# Antibody Fv variants against the RimM PRC barrel domain

The target was the PRC barrel domain of ribosome maturation factor RimM from Heliobacterium modesticaldum.

Target sequence: PDSYYHFQLEGLSVFTEAGERLGQIEEILETGSNDVYVVRQASPPGEVLIPALKSVVLKVDLAAGTMTVRLPDGL

Starting Fv, numbered sequentially along each chain: VH: EVQLVQSGAEVKKPGESLKISCKGSGYDFAGSPHGWVRQMPGKGLEWMGLILPVYDFTEYSPSFQGQVTISADKSITTAYLQWSSLKASDTAMYYCARINLPLARALDSWGQGTLVTVSS VL: DIVMTQTPLSSPVTLGQPASISCRSSQSLQDKFGTNFLSWLQQRPGQPPRLLIYEGSKRFSGVPDRFSGSGAGTDFTLKISRVEAEDVGVYYCMQSFTLLFTFGGGTKVEIK

A model of the two together, with the target as the first chain:
């Protein structure tokens, strides 16, 4: 239940806790520790790296096609 | 202007600890990943690992996992590379570099390097 | 790990003549959008590396137009159209397709 295949996660829309859309998971980079989600959006163009940490990835809703993440303290 | 300024050269004995620094300025330090690169005397470049300071997330190359600690202090925009017990084989030049995500993760800015010499 | 194989190891060149450096990767560095995660770096004697080319073919800011990159996927080339004295150094290709970055072994360009 806490594990997902990469094909299940690719294409999910990623949102912050506040509801801001960060983009769509376009790639998952495997590492020696945690996977890193490459989240991209076209407007404005950008790439955000989201590590698959329990403190960061708060919810995955495959039926809704979404992932909710916590952005750490920052401006 | 984007700058990465590293701490000065170090001469150490085996078994001593060391923490070298890389201070970034002129960009969003917390939101930019930073990497460390080793260059042994007369040799090529070796990737050691990276940190994404906003998440305090680190990833190490397998050859360096457990050999060094990468960390950052966002409040002073500084990344660190640290050894708990140096070996003579750690003698090398160490570079920090910024990973530029919009440029296909290219290393677009480099520190000047920190020469670490470990000898009896 | 993605292995980066760089040739030649050494490229002695007459001043004003071209140089060409090859880099091959053990797997494609091109994502599904056509972006190549391949960079070229220059390291002059006694200096840190600097970025020359990103995305396989795009010249980084401040890099002279005598440097050009080409290729895609697994095969990439850096060309210097007219080698100048300041171009002496070691050139590295680098992949950033994964977060485990890897470098080619380097090509030393020197004036003969």
């Amino acid at each position: 239940p806490d594990s997902y295949y990469h094909f299940q996660l690719e294409g999910l829309s990623v949102f912050t806790e506040a509801g801001e859309r960060l983009g769509q998971i376009e790639e998952i980079l495997e590492t020696g520790s945690n996977d890193v989600y490459v989240v991209r959006q076209a407007s404005p163009p950008g790439e955000v790296l989201i590590p698959a940490l329990k403190s960061v990835v708060l919810k995955v809703d495959l039926a809704a096609g979404t992932m909710t993440v916590r952005l750490p303290d920052g401006l | 202007e984007v700058q990465l300024v590293q701490s000065g050269a170090e001469v150490k004995k085996p078994g001593e600890s060391l923490k070298i620094s890389c201070k970034g300025s002129g960009y969003d330090f917390a939101g930019s990943p930073h990497g460390w690169v080793r260059q042994m005397p007369g040799k090529g470049l070796e990737w050691m690992g990276l940190i994404l300071p906003v998440y305090d997330f680190t990833e190490y190359s397998p050859s360096f996992q457990g050999q060094v600690t990468i960390s950052a202090d966002k409040s002073i925009t500084t990344a660190y590379l640290q050894w708990s017990s140096l070996k003579a084989s750690d003698t090398a030049m160490y570079y920090c570099a910024r990973i530029n995500l919009p440029l296909a993760r290219a290393l677009d800015s480099w520190g000047q390097g920190t020469l670490v010499t470990v000898s009896s | 790990d993605i292995v980066m194989t760089q040739t030649p190891l050494s490229s002695p060149v007459t001043l004003g003549q071209p140089a060409s450096i090859s880099c091959r990767s053990s797997q494609s560095l091109q994502d599904k959008f056509g972006t190549n995660f391949l960079s070229w770096l220059q390291q002059r004697p006694g200096q840190p590396p600097r970025l020359l080319i990103y995305e396989g073919s795009k010249r980084f800011s401040g890099v002279p137009d005598r440097f050009s990159g080409s290729g895609a996927g697994t095969d990439f080339t850096l060309k210097i159209s007219r080698v100048e004295a300041e171009d002496v150094g070691v050139y590295y290709c680098m992949q950033s397709f994964t977060l485990l970055f890897t470098f080619g072994g380097g090509t030393k360009v020197e004036i003969k």

All structures were computed, so every effect on binding is a prediction rather than a measurement.

## Heavy phenylalanine 57 to leucine and arginine 105 to phenylalanine

Heavy Phe57, in CDR-H2, lay against target Val36 and Pro51, while heavy Arg105, in CDR-H3, formed salt bridges with target Glu27 and Glu47. Substituting leucine and phenylalanine, respectively, brought a large predicted loss. The mutant could not be placed reliably on the target. Lost aromatic packing, lost charge pairing or both could have been responsible.

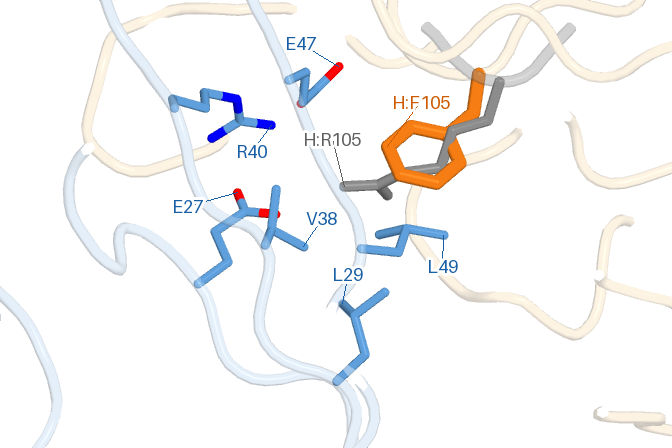
Heavy arginine 105 to phenylalanine near target Glu27 and Glu47, with the old side chain gray, the new orange and the target blue. Throughout, dashed lines are the polar contacts of just the one model drawn; the text follows the consensus of the predictions, so the two can differ.

## Heavy proline 102 to glutamine

Heavy Pro102, in CDR-H3, had no consistent contact with the target. The glutamine mutant outperformed the start in silico and became the incumbent. Gln102 rested against target Gly46, probably helped by its longer reach or a less constrained backbone.

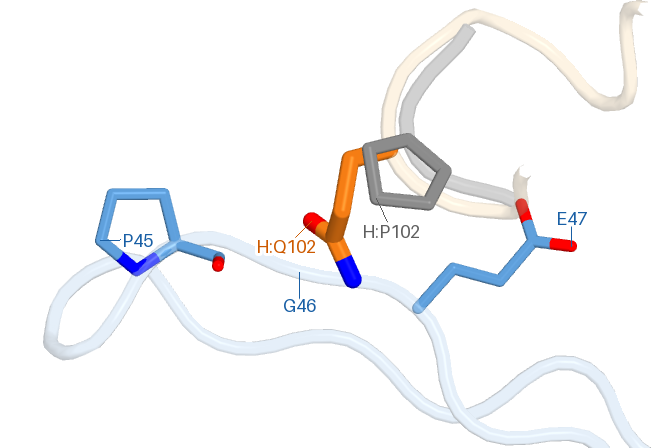
Heavy proline 102 to glutamine, beside target Pro45, Gly46 and Glu47.

## Heavy proline 33 to serine and leucine 101 to phenylalanine

Heavy Pro33, in CDR-H1, grazed target Leu49, and heavy Leu101, in CDR-H3, lay against target Glu47 and Leu49. With serine and phenylalanine in their places, the mutant underperformed in silico. Ser33 lost its contact, while Phe101 kept its neighbors and added a backbone hydrogen bond to target Glu47. Neither substitution could be blamed individually.

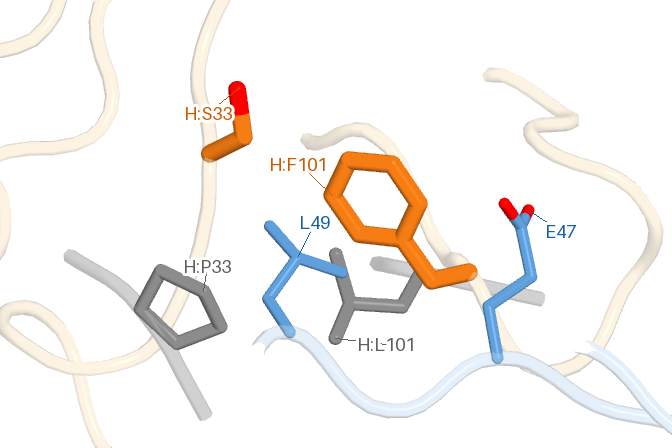
Heavy proline 33 to serine and leucine 101 to phenylalanine, with target Glu47 and Leu49.

## Light aspartate 31 to asparagine

Light Asp31, in CDR-L1, paired with target Arg40 but sat close to the like charge of target Glu27. Asparagine gave a predicted gain and was carried forward. The neutral amide hydrogen-bonded to Glu27, suggesting that turning a repulsion into a polar contact was worth more than the forfeited salt bridge.

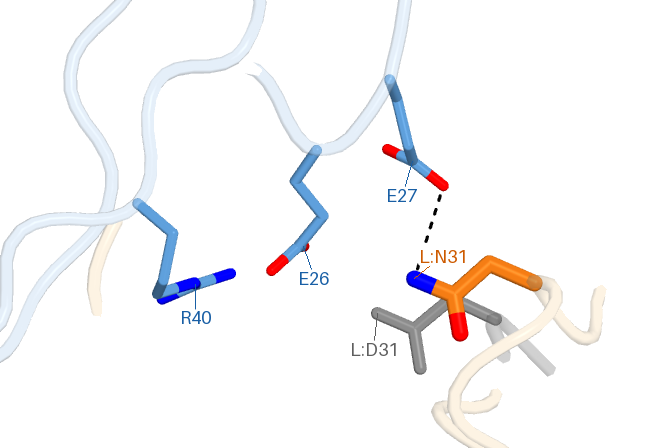
Light aspartate 31 to asparagine, near target Glu27 and Arg40.

## Heavy proline 33 to histidine

Heavy Pro33 still only brushed target Leu49. Histidine here produced a large predicted loss. It made fuller contact with Leu49, but heavy Gln102 lost a hydrogen bond that it made to the target Glu47 backbone in the incumbent. Proline may have mattered for shaping the loops, which would also fit the earlier serine mutant.

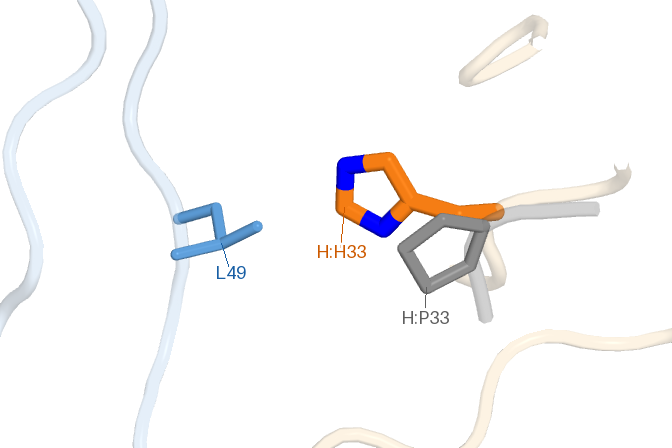
Heavy proline 33 to histidine, beside target Leu49.

## Heavy leucine 52 to glycine

Heavy Leu52, in CDR-H2, leaned on target Leu49. The glycine mutant underperformed the incumbent in silico. Position 52 no longer met the target, and heavy Gln102 lost its contacts, although heavy Tyr55 gained some. Removing the side chain probably left a gap in the hydrophobic packing.

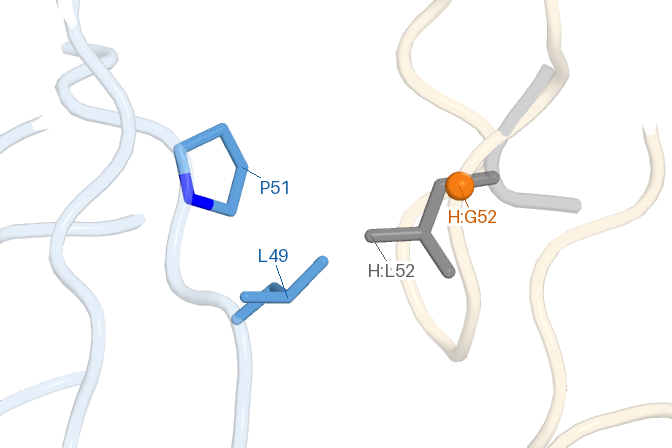
Heavy leucine 52 to glycine, near target Leu49 and Pro51.

## Heavy leucine 101 to threonine

Heavy Leu101 lay along a target strand at Glu47 and Leu49. Threonine left predicted binding about the same, and the incumbent stayed. Thr101 retained both contacts and hydrogen-bonded to the Glu47 backbone, perhaps offsetting its smaller nonpolar surface. Heavy Arg105 lost its bridge to target Glu27 without evident net cost.

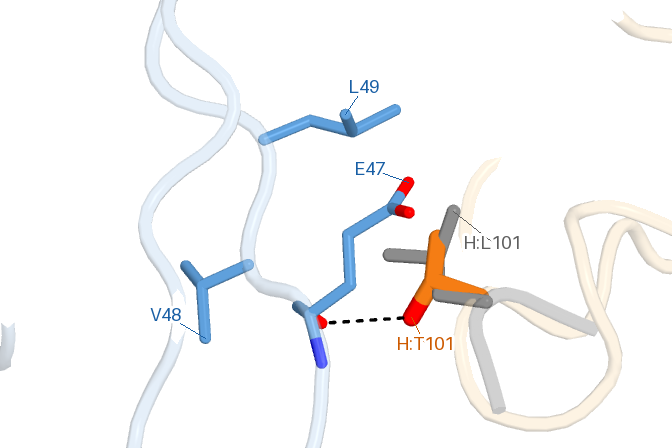
Heavy leucine 101 to threonine, along target Glu47, Val48 and Leu49.

## Heavy leucine 101 to tyrosine and light phenylalanine 33 to arginine

Heavy Leu101 touched target Glu47 and Leu49, and light Phe33, in CDR-L1, rested on target Glu26. Introducing tyrosine and arginine, respectively, caused a large predicted loss. Light Arg33 paired with target Glu26 but approached the positive target Arg40. Heavy Tyr101 also reached target Val48, while heavy Gln102 lost its hold. Repulsion and crowding were both plausible causes.

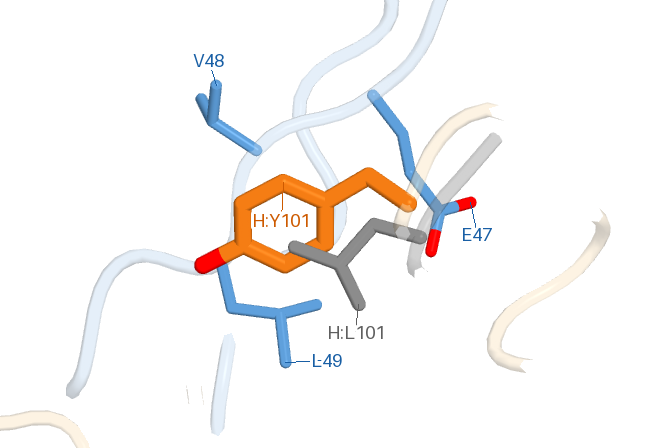
Heavy leucine 101 to tyrosine, along target Glu47, Val48 and Leu49.

## Heavy glutamate 59 to leucine and light phenylalanine 33 to tyrosine

Heavy Glu59, in CDR-H2, touched target Thr31 and hydrogen-bonded to the target Gly32 backbone; light Phe33 met target Glu26. The mutant with leucine and tyrosine was about level in silico and was not kept. The contacts with Thr31 and Glu26 survived, so the lost hydrogen bond was probably either minor or compensated.

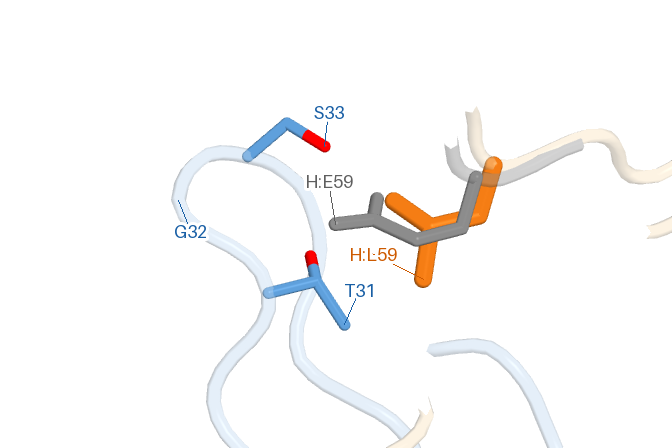
Heavy glutamate 59 to leucine, beside target Thr31, Gly32 and Ser33.

## Heavy valine 54 to glycine and light phenylalanine 97 to arginine

Heavy Val54, in CDR-H2, sat against target Pro72, and light Phe97, in CDR-L3, skimmed target Leu29. Glycine and arginine together yielded a predicted gain, making this the incumbent. Light Arg97 took over the salt bridge to target Glu27 from heavy Arg105. Heavy Gly54 only grazed target Pro72 and Leu75, while heavy framework Lys74 hydrogen-bonded to the target Asp73 backbone. The new charge pair was an attractive explanation, but neither substitution was tested alone.

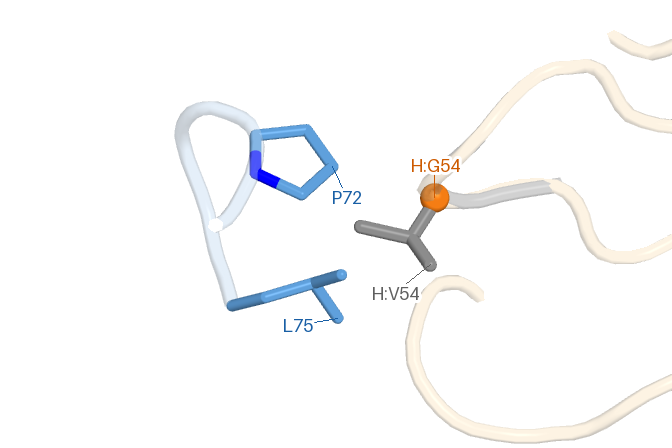
Heavy valine 54 to glycine, near target Pro72 and Leu75.

## Heavy leucine 101 to valine and light phenylalanine 33 to asparagine

Heavy Leu101 now spanned target Glu47, Val48 and Leu49, with light Phe33 still on target Glu26. Changing them to valine and asparagine made little predicted difference, and neither was retained. Heavy Val101 kept target Glu47 and Leu49, and light Asn33 hydrogen-bonded to Glu26, apparently preserving enough contact at each site.

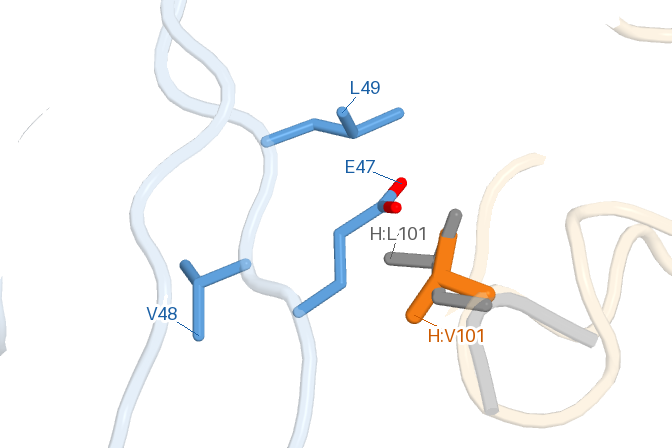
Heavy leucine 101 to valine, along target Glu47, Val48 and Leu49.

## Heavy leucine 101 to arginine

Heavy Leu101, on that same stretch of target strand, was next replaced by arginine. The mutant underperformed in silico. Like threonine, Arg101 hydrogen-bonded to the target Glu47 backbone, but this time heavy Gln102 lost its contacts. Since threonine and valine were tolerated, and the phenylalanine and tyrosine double mutants were not, excess size seemed a likely factor.

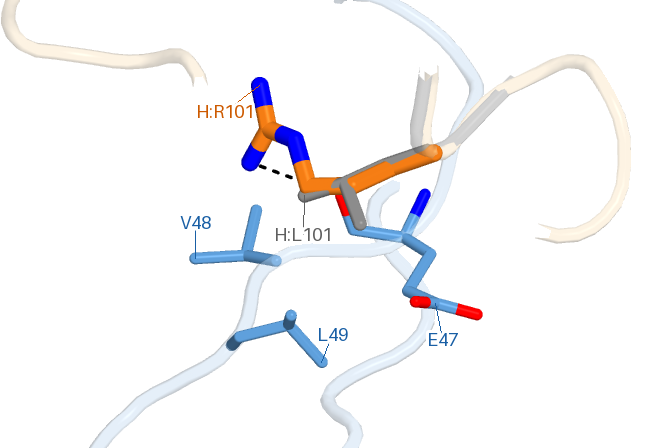
Heavy leucine 101 to arginine, along target Glu47, Val48 and Leu49.

## Heavy arginine 105 to leucine

Heavy Arg105 formed a salt bridge with target Glu47 in the incumbent. With leucine there, the mutant underperformed by a wide margin in silico. Leu105 merely brushed target Leu29, and heavy Gln102 also came away from the strand. The charge pair probably anchored CDR-H3, consistent with the earlier double mutant that removed it.

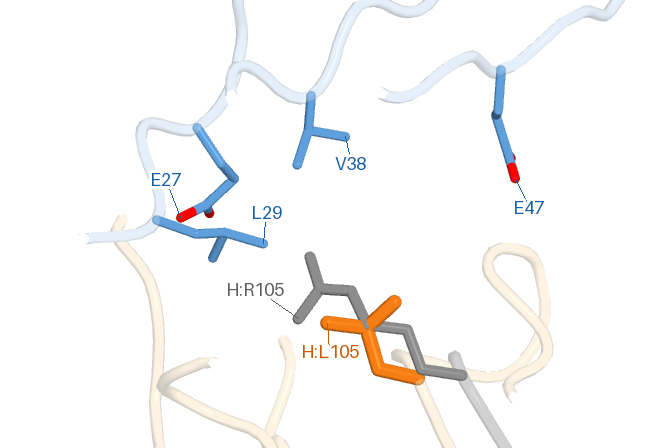
Heavy arginine 105 to leucine, near target Glu27, Leu29 and Glu47.

## Light phenylalanine 33 to asparagine

Light Phe33, resting on target Glu26, was now changed to asparagine alone. Predicted binding was essentially unchanged, so phenylalanine stayed. A hydrogen bond to Glu26 replaced the ring contact, seemingly an even exchange.

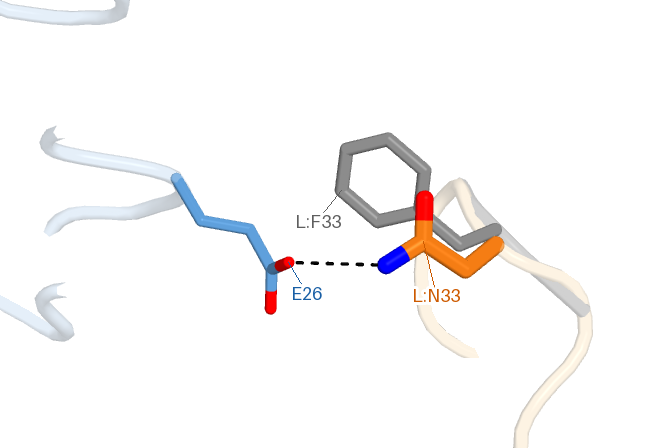
Light phenylalanine 33 to asparagine, beside target Glu26.

## Heavy glycine 54 to alanine

Heavy Gly54 made only glancing contact with target Pro72 and Leu75. The alanine mutant roughly matched the incumbent in silico and was set aside. Its methyl group met both residues more fully, suggesting that extra packing here was worth little.

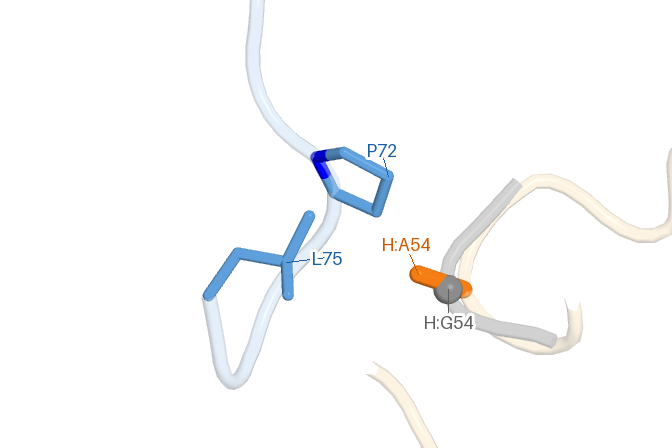
Heavy glycine 54 to alanine, near target Pro72 and Leu75.

## Heavy glycine 31 to alanine

Heavy Gly31, in CDR-H1, scarcely reached target Leu75. Alanine brought neither a predicted gain nor a loss, and the incumbent stood. The contact remained marginal, as might be expected at the rim of an interface.

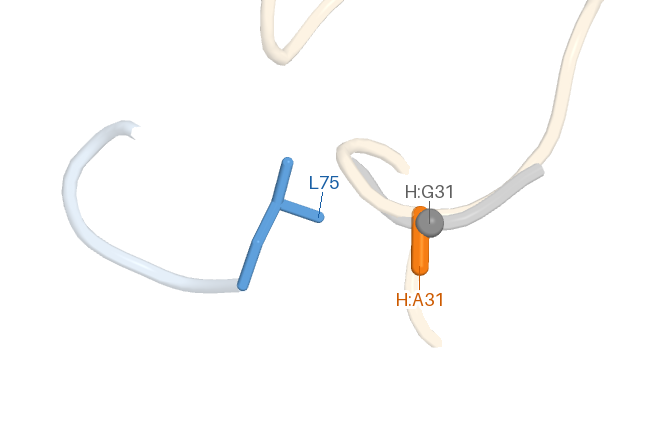
Heavy glycine 31 to alanine, beside target Leu75.

## Heavy glutamine 102 to glutamate and leucine 107 to phenylalanine

Heavy Gln102 touched target Gly46 and hydrogen-bonded to the target Glu47 backbone, whereas heavy Leu107, also in CDR-H3, had no persistent target contact. Glutamate and phenylalanine together were neutral in silico and were not adopted. Heavy Glu102 only grazed target Pro45, and heavy Phe107 stayed out of contact. New packing by heavy Leu52 and Tyr55 may have compensated, but the contacts did not settle this.

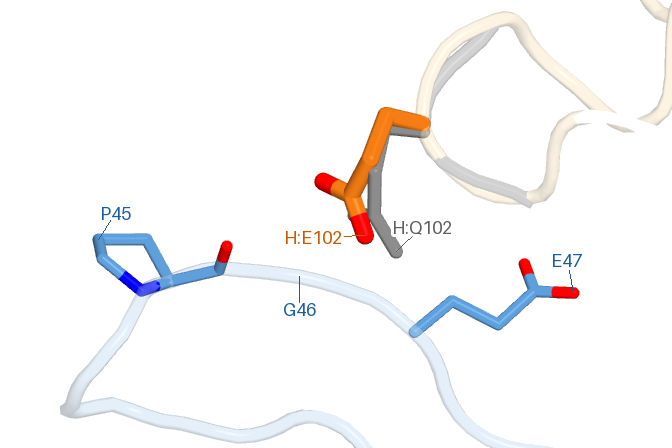
Heavy glutamine 102 to glutamate, beside target Pro45, Gly46 and Glu47.

## The final design and what the target favors

The best design carried heavy proline 102 to glutamine, heavy valine 54 to glycine, light aspartate 31 to asparagine and light phenylalanine 97 to arginine. Together they gave a large predicted gain over the start, with a confidently modeled interface.

Final Fv: VH: EVQLVQSGAEVKKPGESLKISCKGSGYDFAGSPHGWVRQMPGKGLEWMGLILPGYDFTEYSPSFQGQVTISADKSITTAYLQWSSLKASDTAMYYCARINLQLARALDSWGQGTLVTVSS VL: DIVMTQTPLSSPVTLGQPASISCRSSQSLQNKFGTNFLSWLQQRPGQPPRLLIYEGSKRFSGVPDRFSGSGAGTDFTLKISRVEAEDVGVYYCMQSRTLLFTFGGGTKVEIK

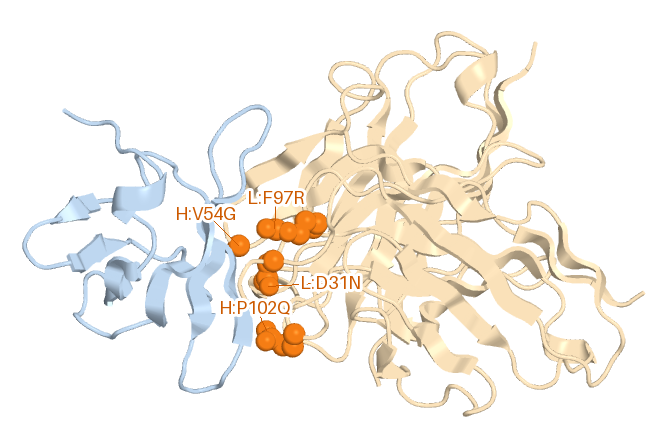
The final complex, with the target pale blue, the binder pale orange and the substituted side chains as orange spheres.

The predictions favored hydrophobic and aromatic cover for the target's nonpolar patch. Heavy Leu52, Tyr55 and Phe57 gathered around target Pro51, and light Leu99 covered target Leu29 and Val36. The target's acidic residues called for complementary partners: arginine at heavy 105 for Glu47 above all, and a neutral amide at light 31 near Glu27. Arginine at light 97, also facing Glu27, was favored together with glycine at heavy 54.

Along the target strand from Gly46 to Leu49, the models preferred a modest side chain at heavy 101, such as leucine, valine or threonine, and glutamine over proline at heavy 102. Heavy 31 and 54 accepted glycine or alanine, and light 33 accepted a ring or an amide. The predictions argued against adding bulk at heavy 101, replacing heavy Pro33, stripping the side chain from heavy Leu52 or removing the charge of heavy Arg105.